Designing a minibinder against a Methanosarcinales DUF523 domain-containing protein

The target was a DUF523 domain-containing protein from Methanosarcinales.

Target sequence: MNHMKEIHVISHCFLNPAARLKGLKPLPPLDLPGNIIQLPCPEATYSGLNRWEITREQLNFPNYRRFCRKIFQPTADILQMLYQAEYTITLLGVRGSPSCGVMNTSEGFEGGRLEKKDHVHIQGMGIFFEEIIQELESRDIEFNLYEK

Starting binder sequence: GNNEPLTEEQKEELRKILRKLNYMDPQIEGILEDLREMDFRRIKRLFEEGRVKEVLAEVRERLRQ

Here is the predicted structure of the unmutated complex.
């Protein structure tokens, strides 16, 4: 078993709650041995820290997808080099996130401000992670995929 | 349909509609940047009738890929 040949690529908010939407529950603490790459936060960099909660449907426009793909490029380059050096890559998303969900994302009211309790989690992947996966697959990079 | 390029006045009306639907300004500008010709008269009528899902569906239909 070689823990030194593992890379964990994690959503921004796991290490920086200042970028997380105000009022959300804290993310669970991480106990990850080894090497970590922290992703940029697509929603904070696109919409700012004073943004409000929205669903996957509200983010699902071509402009946001291109933005997500663009901000991932430096990380994708690094992961390509590490993959060629035989590192195992694991991606870690945020359960229920409209951008960073893996099996669970957010859906609900489209076309209006979310009221508390109108937001639901559904089976599906967040927009940023969809773009990340497509980019890694286009480079023939294999990875494991989890969410918390 | 009567799909035409939006005038600058119609773009501003569409911004106001999307703001009322609680989209943030960066999202609105991104939508406008990708927008093809559309039937703005129909969009305005749908919005005035409260048919929000149909407004958004038509906007999505008119976006470049």
């Amino acid at each position: 078993m070689n823990h030194m040949k593992e890379i964990h690529v994690i959503s921004h908010c796991f290490l920086n709650p200042a970028a997380r939407l105000k009022g959300l529950k804290p993310l669970p603490p991480l106990d990850l041995p080894g090497n970590i790459i922290q992703l940029p936060c697509p929603e904070a960099t696109y919409s700012g820290l004073n943004r409000w909660e929205i669903t996957r449907e509200q983010l699902n426009f071509p402009n946001y997808r291109r933005f997500c793909r663009k901000i991932f490029q430096p990380t994708a380059d690094i992961l390509q080099m590490l993959y060629q050096a035989e590192y195992t890559i694991t991606l870690l998303g945020v359960r229920g996130s409209p951008s960073c969900g893996v099996m669970n994302t957010s859906e609900g009211f489209e076309g209006g401000r979310l009221e508390k309790k109108d937001h639901v989690h559904i089976q599906g992947m967040g927009i940023f992670f969809e773009e990340i996966i497509q980019e890694l697959e286009s480079r023939d990079i294999e990875f494991n995929l989890y969410e918390k | 349909g009567n799909n035409e390029p939006l005038t600058e006045e119609q773009k501003e009306e569409l911004r106001k509609i999307l703001r009322k639907l609680n989209y943030m300004d960066p999202q609105i500008e991104g939508i406008l940047e990708d927008l093809r010709e559309m039937d703005f008269r129909r969009i305005k009528r749908l919005f005035e009738e409260g048919r929000v899902k149909e407004v958004l569906a038509e906007v999505r239909e008119r976006l470049r890929q």

Every structure and binding effect described here was computed, and none was measured.

Candidate 1. According to the prediction, Y23->R made the binder much worse at holding the target. In the baseline, at this point the starting design, Y23 sat in the loop between the binder's first two helices and packed against target Q58 and F61. With arginine, no reliable bound arrangement emerged. A flexible, charged chain was probably a poor substitute for a flat ring beside the target's phenylalanine. The edit was dropped.

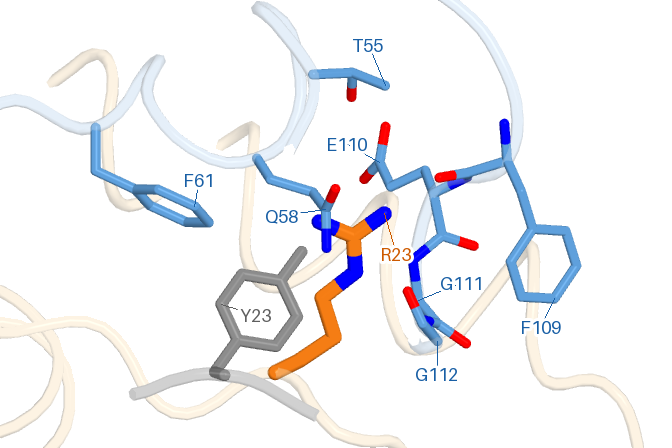
Y23->R laid onto the earlier pose near target Q58, F61 and G111, with the old side chain gray, the new one orange and target residues blue. These views use one predicted model apiece and draw its polar contacts as dashes; a bond that most other predictions lack is treated as absent in the text.

Candidate 2. The binder bearing L21->A was predicted to engage the target about as tightly as the baseline. L21, in helix 1, had only grazed target G111 and G112, and alanine grazed those and Q58. Elsewhere, binder G30 and D34 gained hydrogen bonds to target N63, while E33 lost its own. The leucine side chain apparently contributed little in this pose, and the baseline stayed as it was.

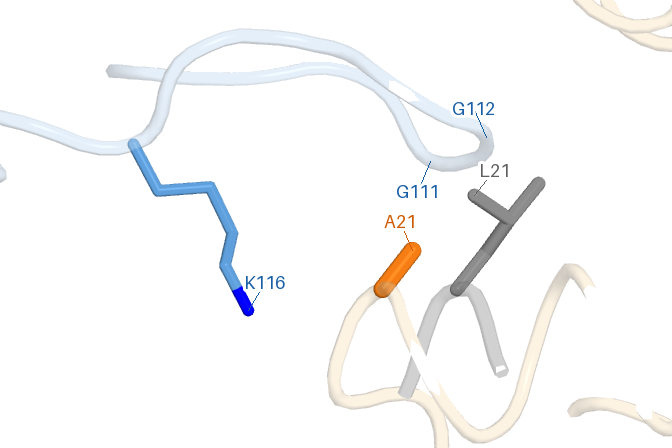
L21->A with target G111, G112 and K116.

Candidate 3. The predicted effect of M24->F was a decrease in binding. The binder's loop methionine had rested against target S47, R51, W52 and I54, whereas the phenylalanine variant could not be placed with confidence. Methionine can bend to follow a surface, and a rigid ring may have been too bulky for this one. The edit was not kept.

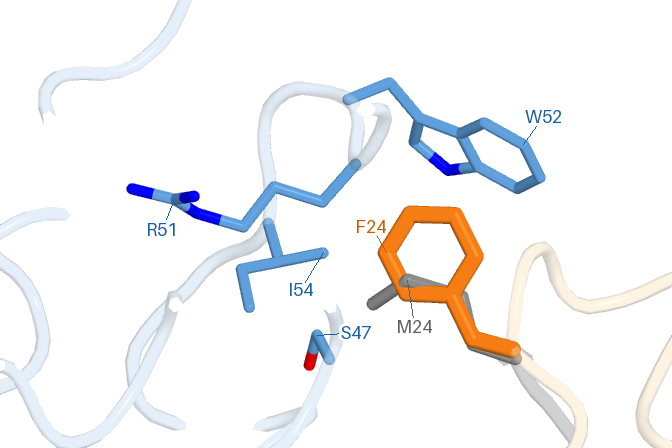
M24->F with target S47, R51, W52 and I54.

Candidate 4. For V59->A, R60->L and L63->W together, computed binding improved relative to the baseline. All three lay in the binder's helix 4. V59 had made no steady contact, R60 had hydrogen-bonded to the target backbone at E57 and N60 and leaned on F61, and L63 had packed against target F61 and P62. Afterwards all three new side chains touched P62, and the tryptophan also reached target R65 and R66. Proline offers a nonpolar ring, and tryptophan can lie along arginine side chains, so this packing plausibly helped. The pose shifted too, however, and no single edit could be credited. All three entered the baseline.

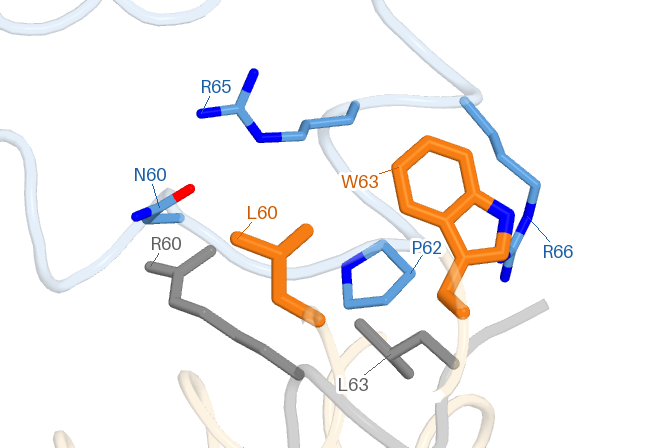
R60->L and L63->W, with the old binder laid onto the new pose, near target N60, P62, R65 and R66.

Candidate 5. The Q27->M variant looked like a better binder than the baseline in the prediction. Q27, in helix 2, had been only brushing target Y46, I54, Q58, F61 and G112. Methionine packed against Q58 and F61, and binder Y23 regained contact with Q58. A flexible, nonpolar chain probably suited these largely hydrophobic surroundings better than an amide, even though two backbone hydrogen bonds to target G112 and R113 disappeared. M27 was carried forward.

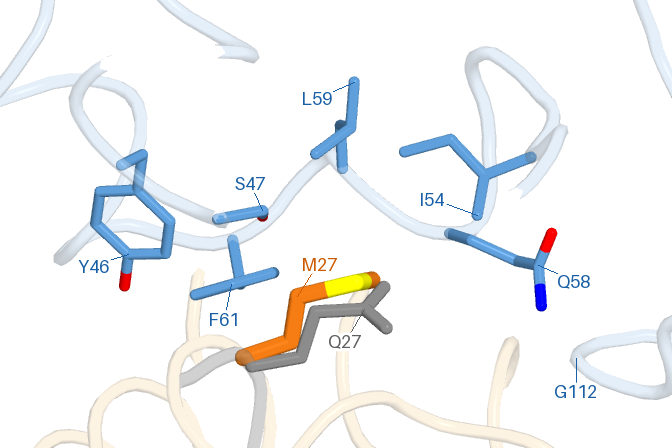
Q27->M with target Y46, I54, Q58, L59 and F61.

Candidate 6. D34->Q was predicted to leave the binder far less able to hold the target. From helix 2, D34 had packed against target P62 and N63, hydrogen-bonded to the N63 backbone and formed a salt bridge with R66. Glutamine yielded no dependable pose. It is both neutral and longer than aspartate, so either the lost charge or the added length could have been responsible. D34 stayed.

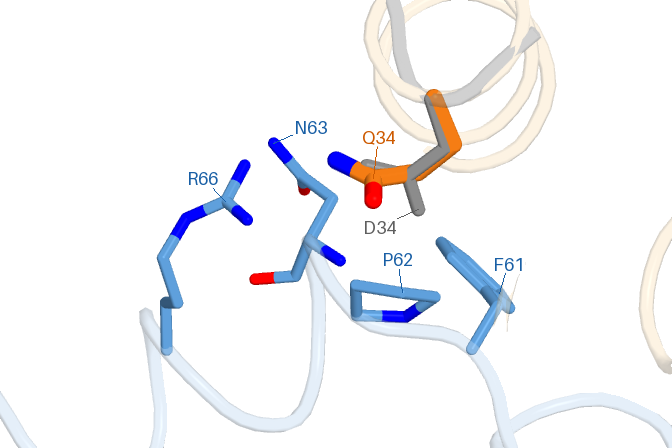
D34->Q with target F61, P62, N63 and R66.

Candidate 7. With D34->E, the modelled binder engaged the target far less tightly than the baseline did. Yet glutamate reproduced the aspartate's contacts with target P62, N63 and R66, salt bridge included. Binder Y23 lost its packing on target Q58, and two hydrogen bonds appeared at the target's G111 and G112 backbone. These contacts did not explain so large a drop. Taken with candidate 6, the result suggested that charge alone was insufficient and that aspartate's short reach mattered. The edit was discarded.

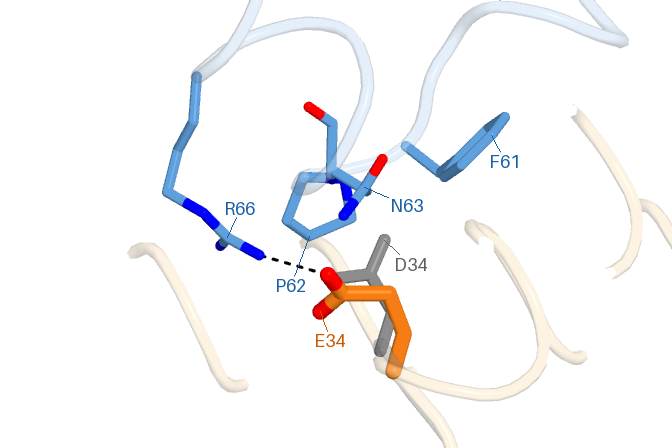
D34->E with target F61, P62, N63 and R66.

Candidate 8. For N22->G, L60->R and W63->T combined, the predicted change in binding was essentially nil. In the binder's loop, glycine kept the hydrogen bond to target W52, which needed only backbone atoms. In helix 4, R60 still packed on target P62 and added a hydrogen bond to the N60 backbone. T63 touched P62 but lacked tryptophan's reach to target R65 and R66. Binder R64 also no longer sat close to the like-charged target R65. Gains and losses may have cancelled, a caution against treating L60 or W63 as indispensable. None of these edits was adopted.

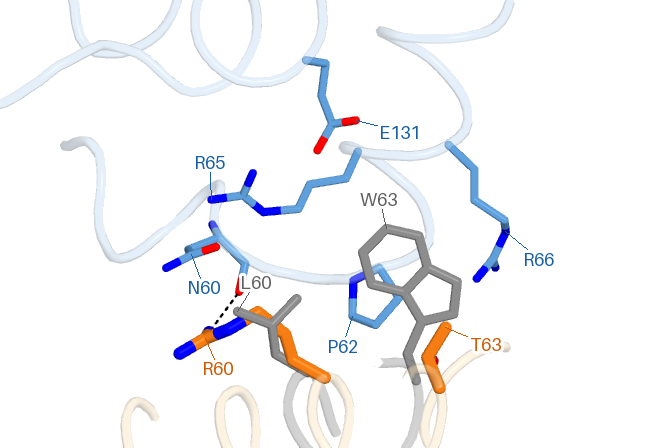
L60->R and W63->T with target N60, P62, R65 and R66.

Candidate 9. Binding with L21->Y, D34->F and W63->E was computed to be greatly weakened relative to the baseline. No credible complex emerged. Binder L21 had only skimmed the target around R113, but D34 had supplied the salt bridge to target R66, and W63 had covered P62, R65 and R66. Losing the aspartate was a likely cause given candidates 6 and 7, although the three effects could not be separated. The baseline was unchanged.

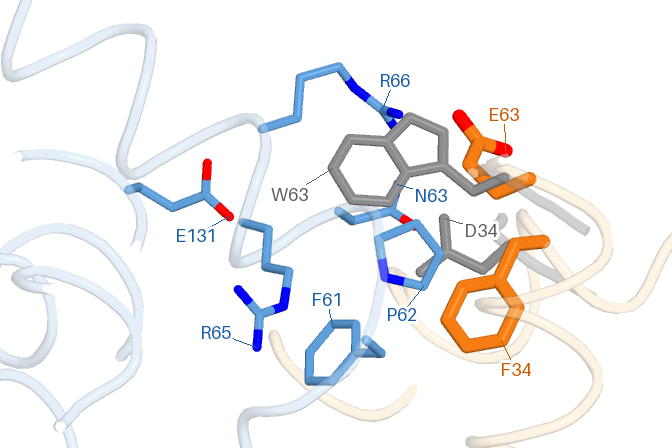
D34->F and W63->E with target P62, N63, R65 and R66.

Candidate 10. The variant with P26->L, V52->R and K53->L looked, by prediction, like a far worse binder than the baseline. P26, in helix 2, had packed against target S47. In helix 4, V52 had lacked a steady partner, while K53 had formed a salt bridge with target E57. The variant's placement was too uncertain to read new contacts. Removing a rigid proline, introducing a charge or breaking the salt bridge could each have hurt, and all three edits were left behind.

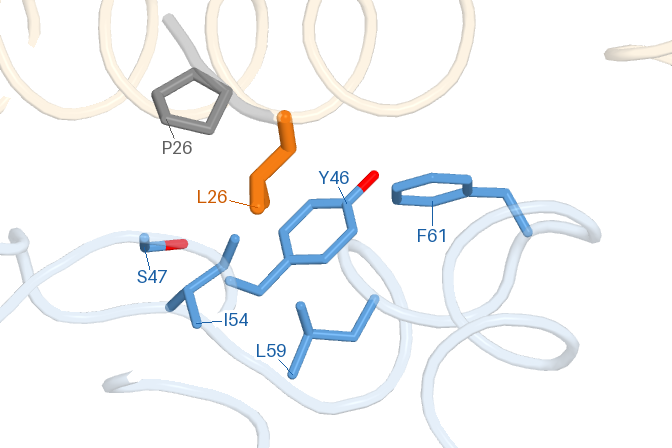
P26->L with target Y46, S47, I54, L59 and F61.

Candidate 11. In the prediction, K20->L made the binder worse at holding the target. Neither lysine nor leucine at this helix 1 position touched the target steadily. Nevertheless the pose shifted: binder L21 and N22 found new contacts, while L56 came away from target F61, and A59 and L60 from P62. The lost helix 4 packing may account for the decline, but the contacts did not show how the edit caused it. K20 was retained.

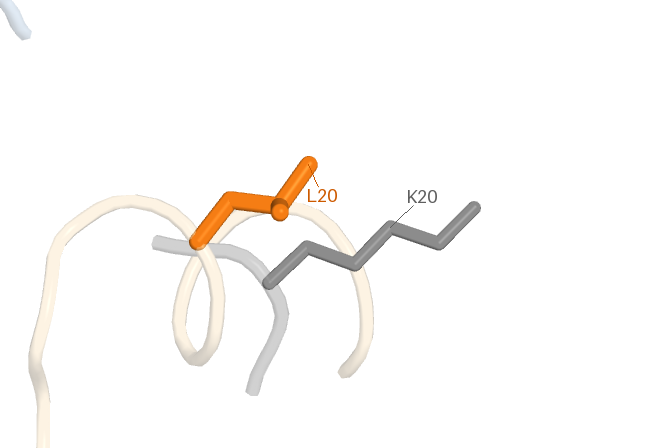
K20->L, with no target residue close enough to be drawn.

Candidate 12. The binder carrying Y23->L was expected to engage the target less tightly than the baseline. The loop tyrosine had packed against target Q58 and G112, whereas leucine made only glancing contact with W52 and Q58. Binder V52 gained packing on target F109, evidently without making up the difference. Since arginine had also fared badly here, the broad aromatic ring seemed to offer something that neither length nor hydrophobicity alone supplied. Y23 remained.

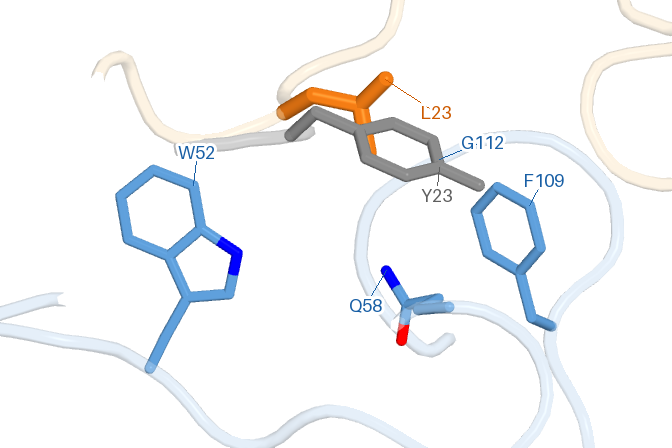
Y23->L with target W52, Q58, F109 and G112.

Candidate 13. For M24->N, the computed change in binding was an increase. Methionine had packed against target S47, R51 and W52. Asparagine kept the W52 contact and formed a hydrogen bond to S47, and its loop neighbour N22 gained another to W52. Together with the phenylalanine result, this suggested that a compact polar group able to pair with the serine served better here than nonpolar bulk. N24 joined the baseline.

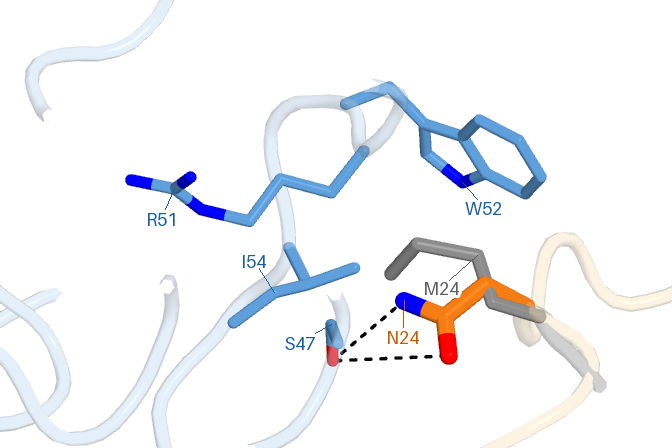
M24->N with target S47, R51, W52 and I54.

Candidate 14. With M27->I, predicted binding weakened relative to the baseline. Binder M27 had by now settled among target Y46, I54, Q58, L59 and F61, and isoleucine touched all of these except Q58. Nearby, the side-chain hydrogen bonds from binder N22 to target W52 and from N24 to S47 were lost, as was P26's packing on target Y46. Isoleucine branches close to the backbone and may have displaced its neighbours where the unbranched methionine fitted. M27 was kept.

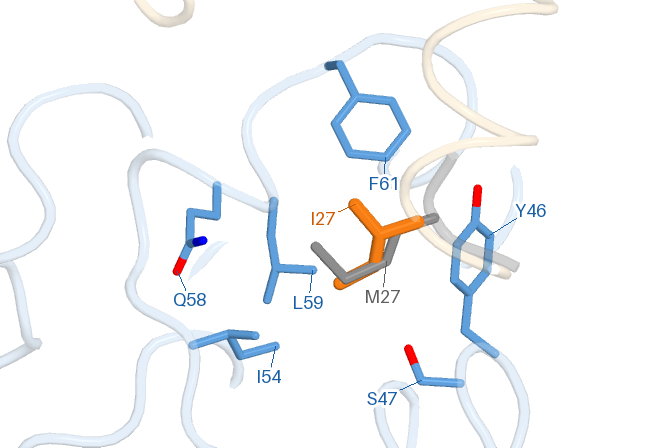
M27->I with target Y46, I54, Q58, L59 and F61.

Candidate 15. The variant combining L21->Y, M27->F and D34->P appeared in the modelling to be a much poorer binder than the baseline. It had no trustworthy pose. In the baseline, binder L21 had hydrogen-bonded through its backbone to target Q58, M27 had occupied the patch around F61, and D34 had held N63 and R66. Proline removes that charge and tends to disrupt a helix, and phenylalanine might have crowded the patch, but blame could not be assigned to one edit. None was carried forward.

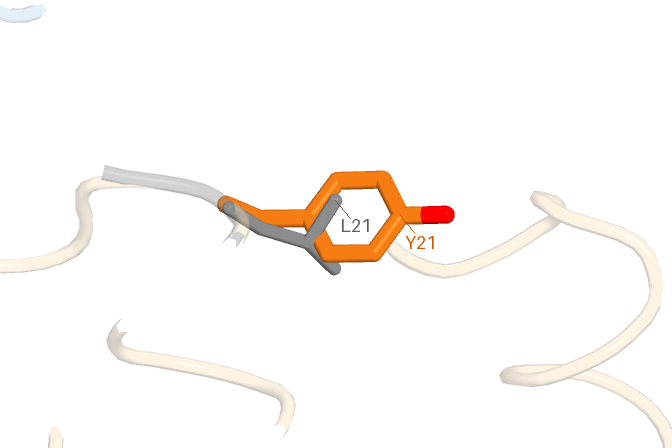
L21->Y laid onto the earlier pose, with no target residue close enough to be drawn.

Candidate 16. L56->N, according to the prediction, loosened the binder's hold on the target. L56, in helix 4, had packed against target F61. Asparagine still touched F61 and added hydrogen bonds to the target backbone at E57 and N60. However, the pose shifted, binder N22 lost its hydrogen bonds to target W52, and N24 exchanged its S47 bond for one to that residue's backbone. The new polar contacts apparently did not repay this rearrangement and the loss of a nonpolar partner for F61. L56 stayed.

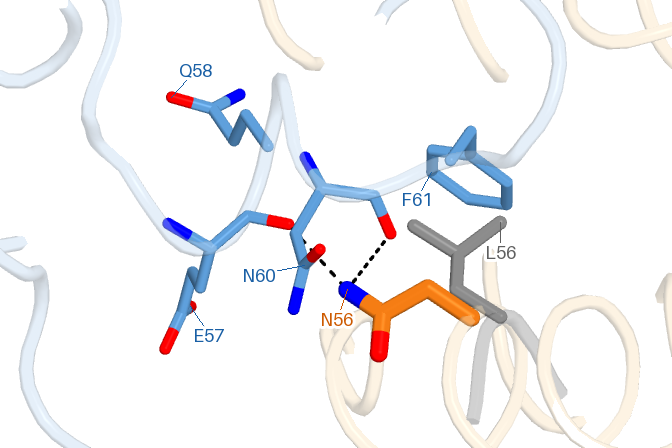
L56->N with target E57, Q58, N60 and F61.

Candidate 17. The binder bearing E37->H was computed to engage the target about as tightly as the baseline. This position lay in a loop after helix 2, and neither side chain made steady contact with the target. Binder E33 lost its hydrogen bond to target N63 at no evident cost, as in candidate 2, so that bond seemed dispensable. The edit was not adopted.

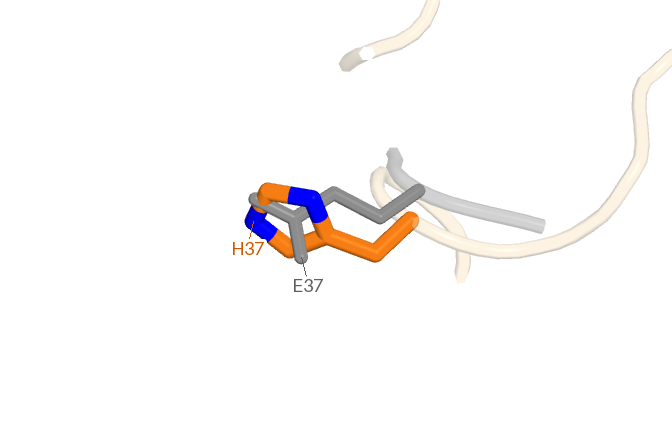
E37->H, with no target residue close enough to be drawn.

The best design overall was candidate 13, which carried M24->N, Q27->M, V59->A, R60->L and L63->W. It was predicted to bind far better than the starting design, with a confidently modelled interface.

Final binder sequence: GNNEPLTEEQKEELRKILRKLNYNDPMIEGILEDLREMDFRRIKRLFEEGRVKEVLAEALERWRQ

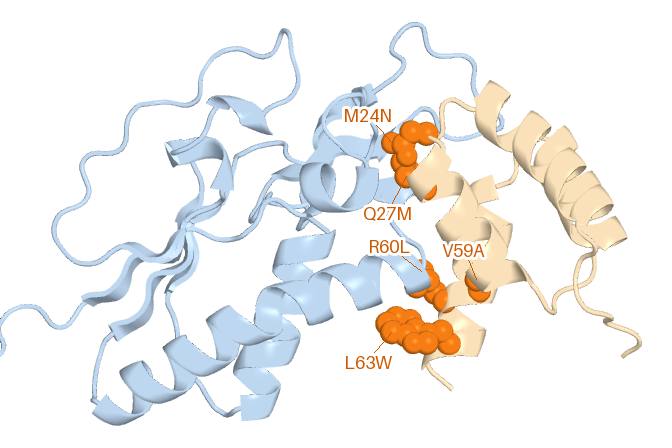
The whole final complex, with the target pale blue, the binder pale orange and the side chains that differ from the start as orange spheres.

The predictions favored nonpolar cover for target F61 and P62. Around F61, this meant an unbranched methionine at binder position 27, supported by I31 and L56. Over P62, it meant A59, L60 and W63, although these arrived together and a variant with R60, T63 and G22 did about as well. Beside target N63 and R66, the predictions strongly favored aspartate at binder position 34, where even glutamate fared badly. In the binder's loop, they favored tyrosine at 23 against target Q58 and a small hydrogen-bonding asparagine at 24 facing target S47 and W52.

They argued against replacing D34 or Y23, and against a bulky ring at 24, isoleucine at 27 or a polar asparagine at 56. Alanine at 21 and histidine at 37 were tolerated, but lying outside the interface was no guarantee: leucine at 20 touched nothing steadily, yet shifted the pose and weakened predicted binding.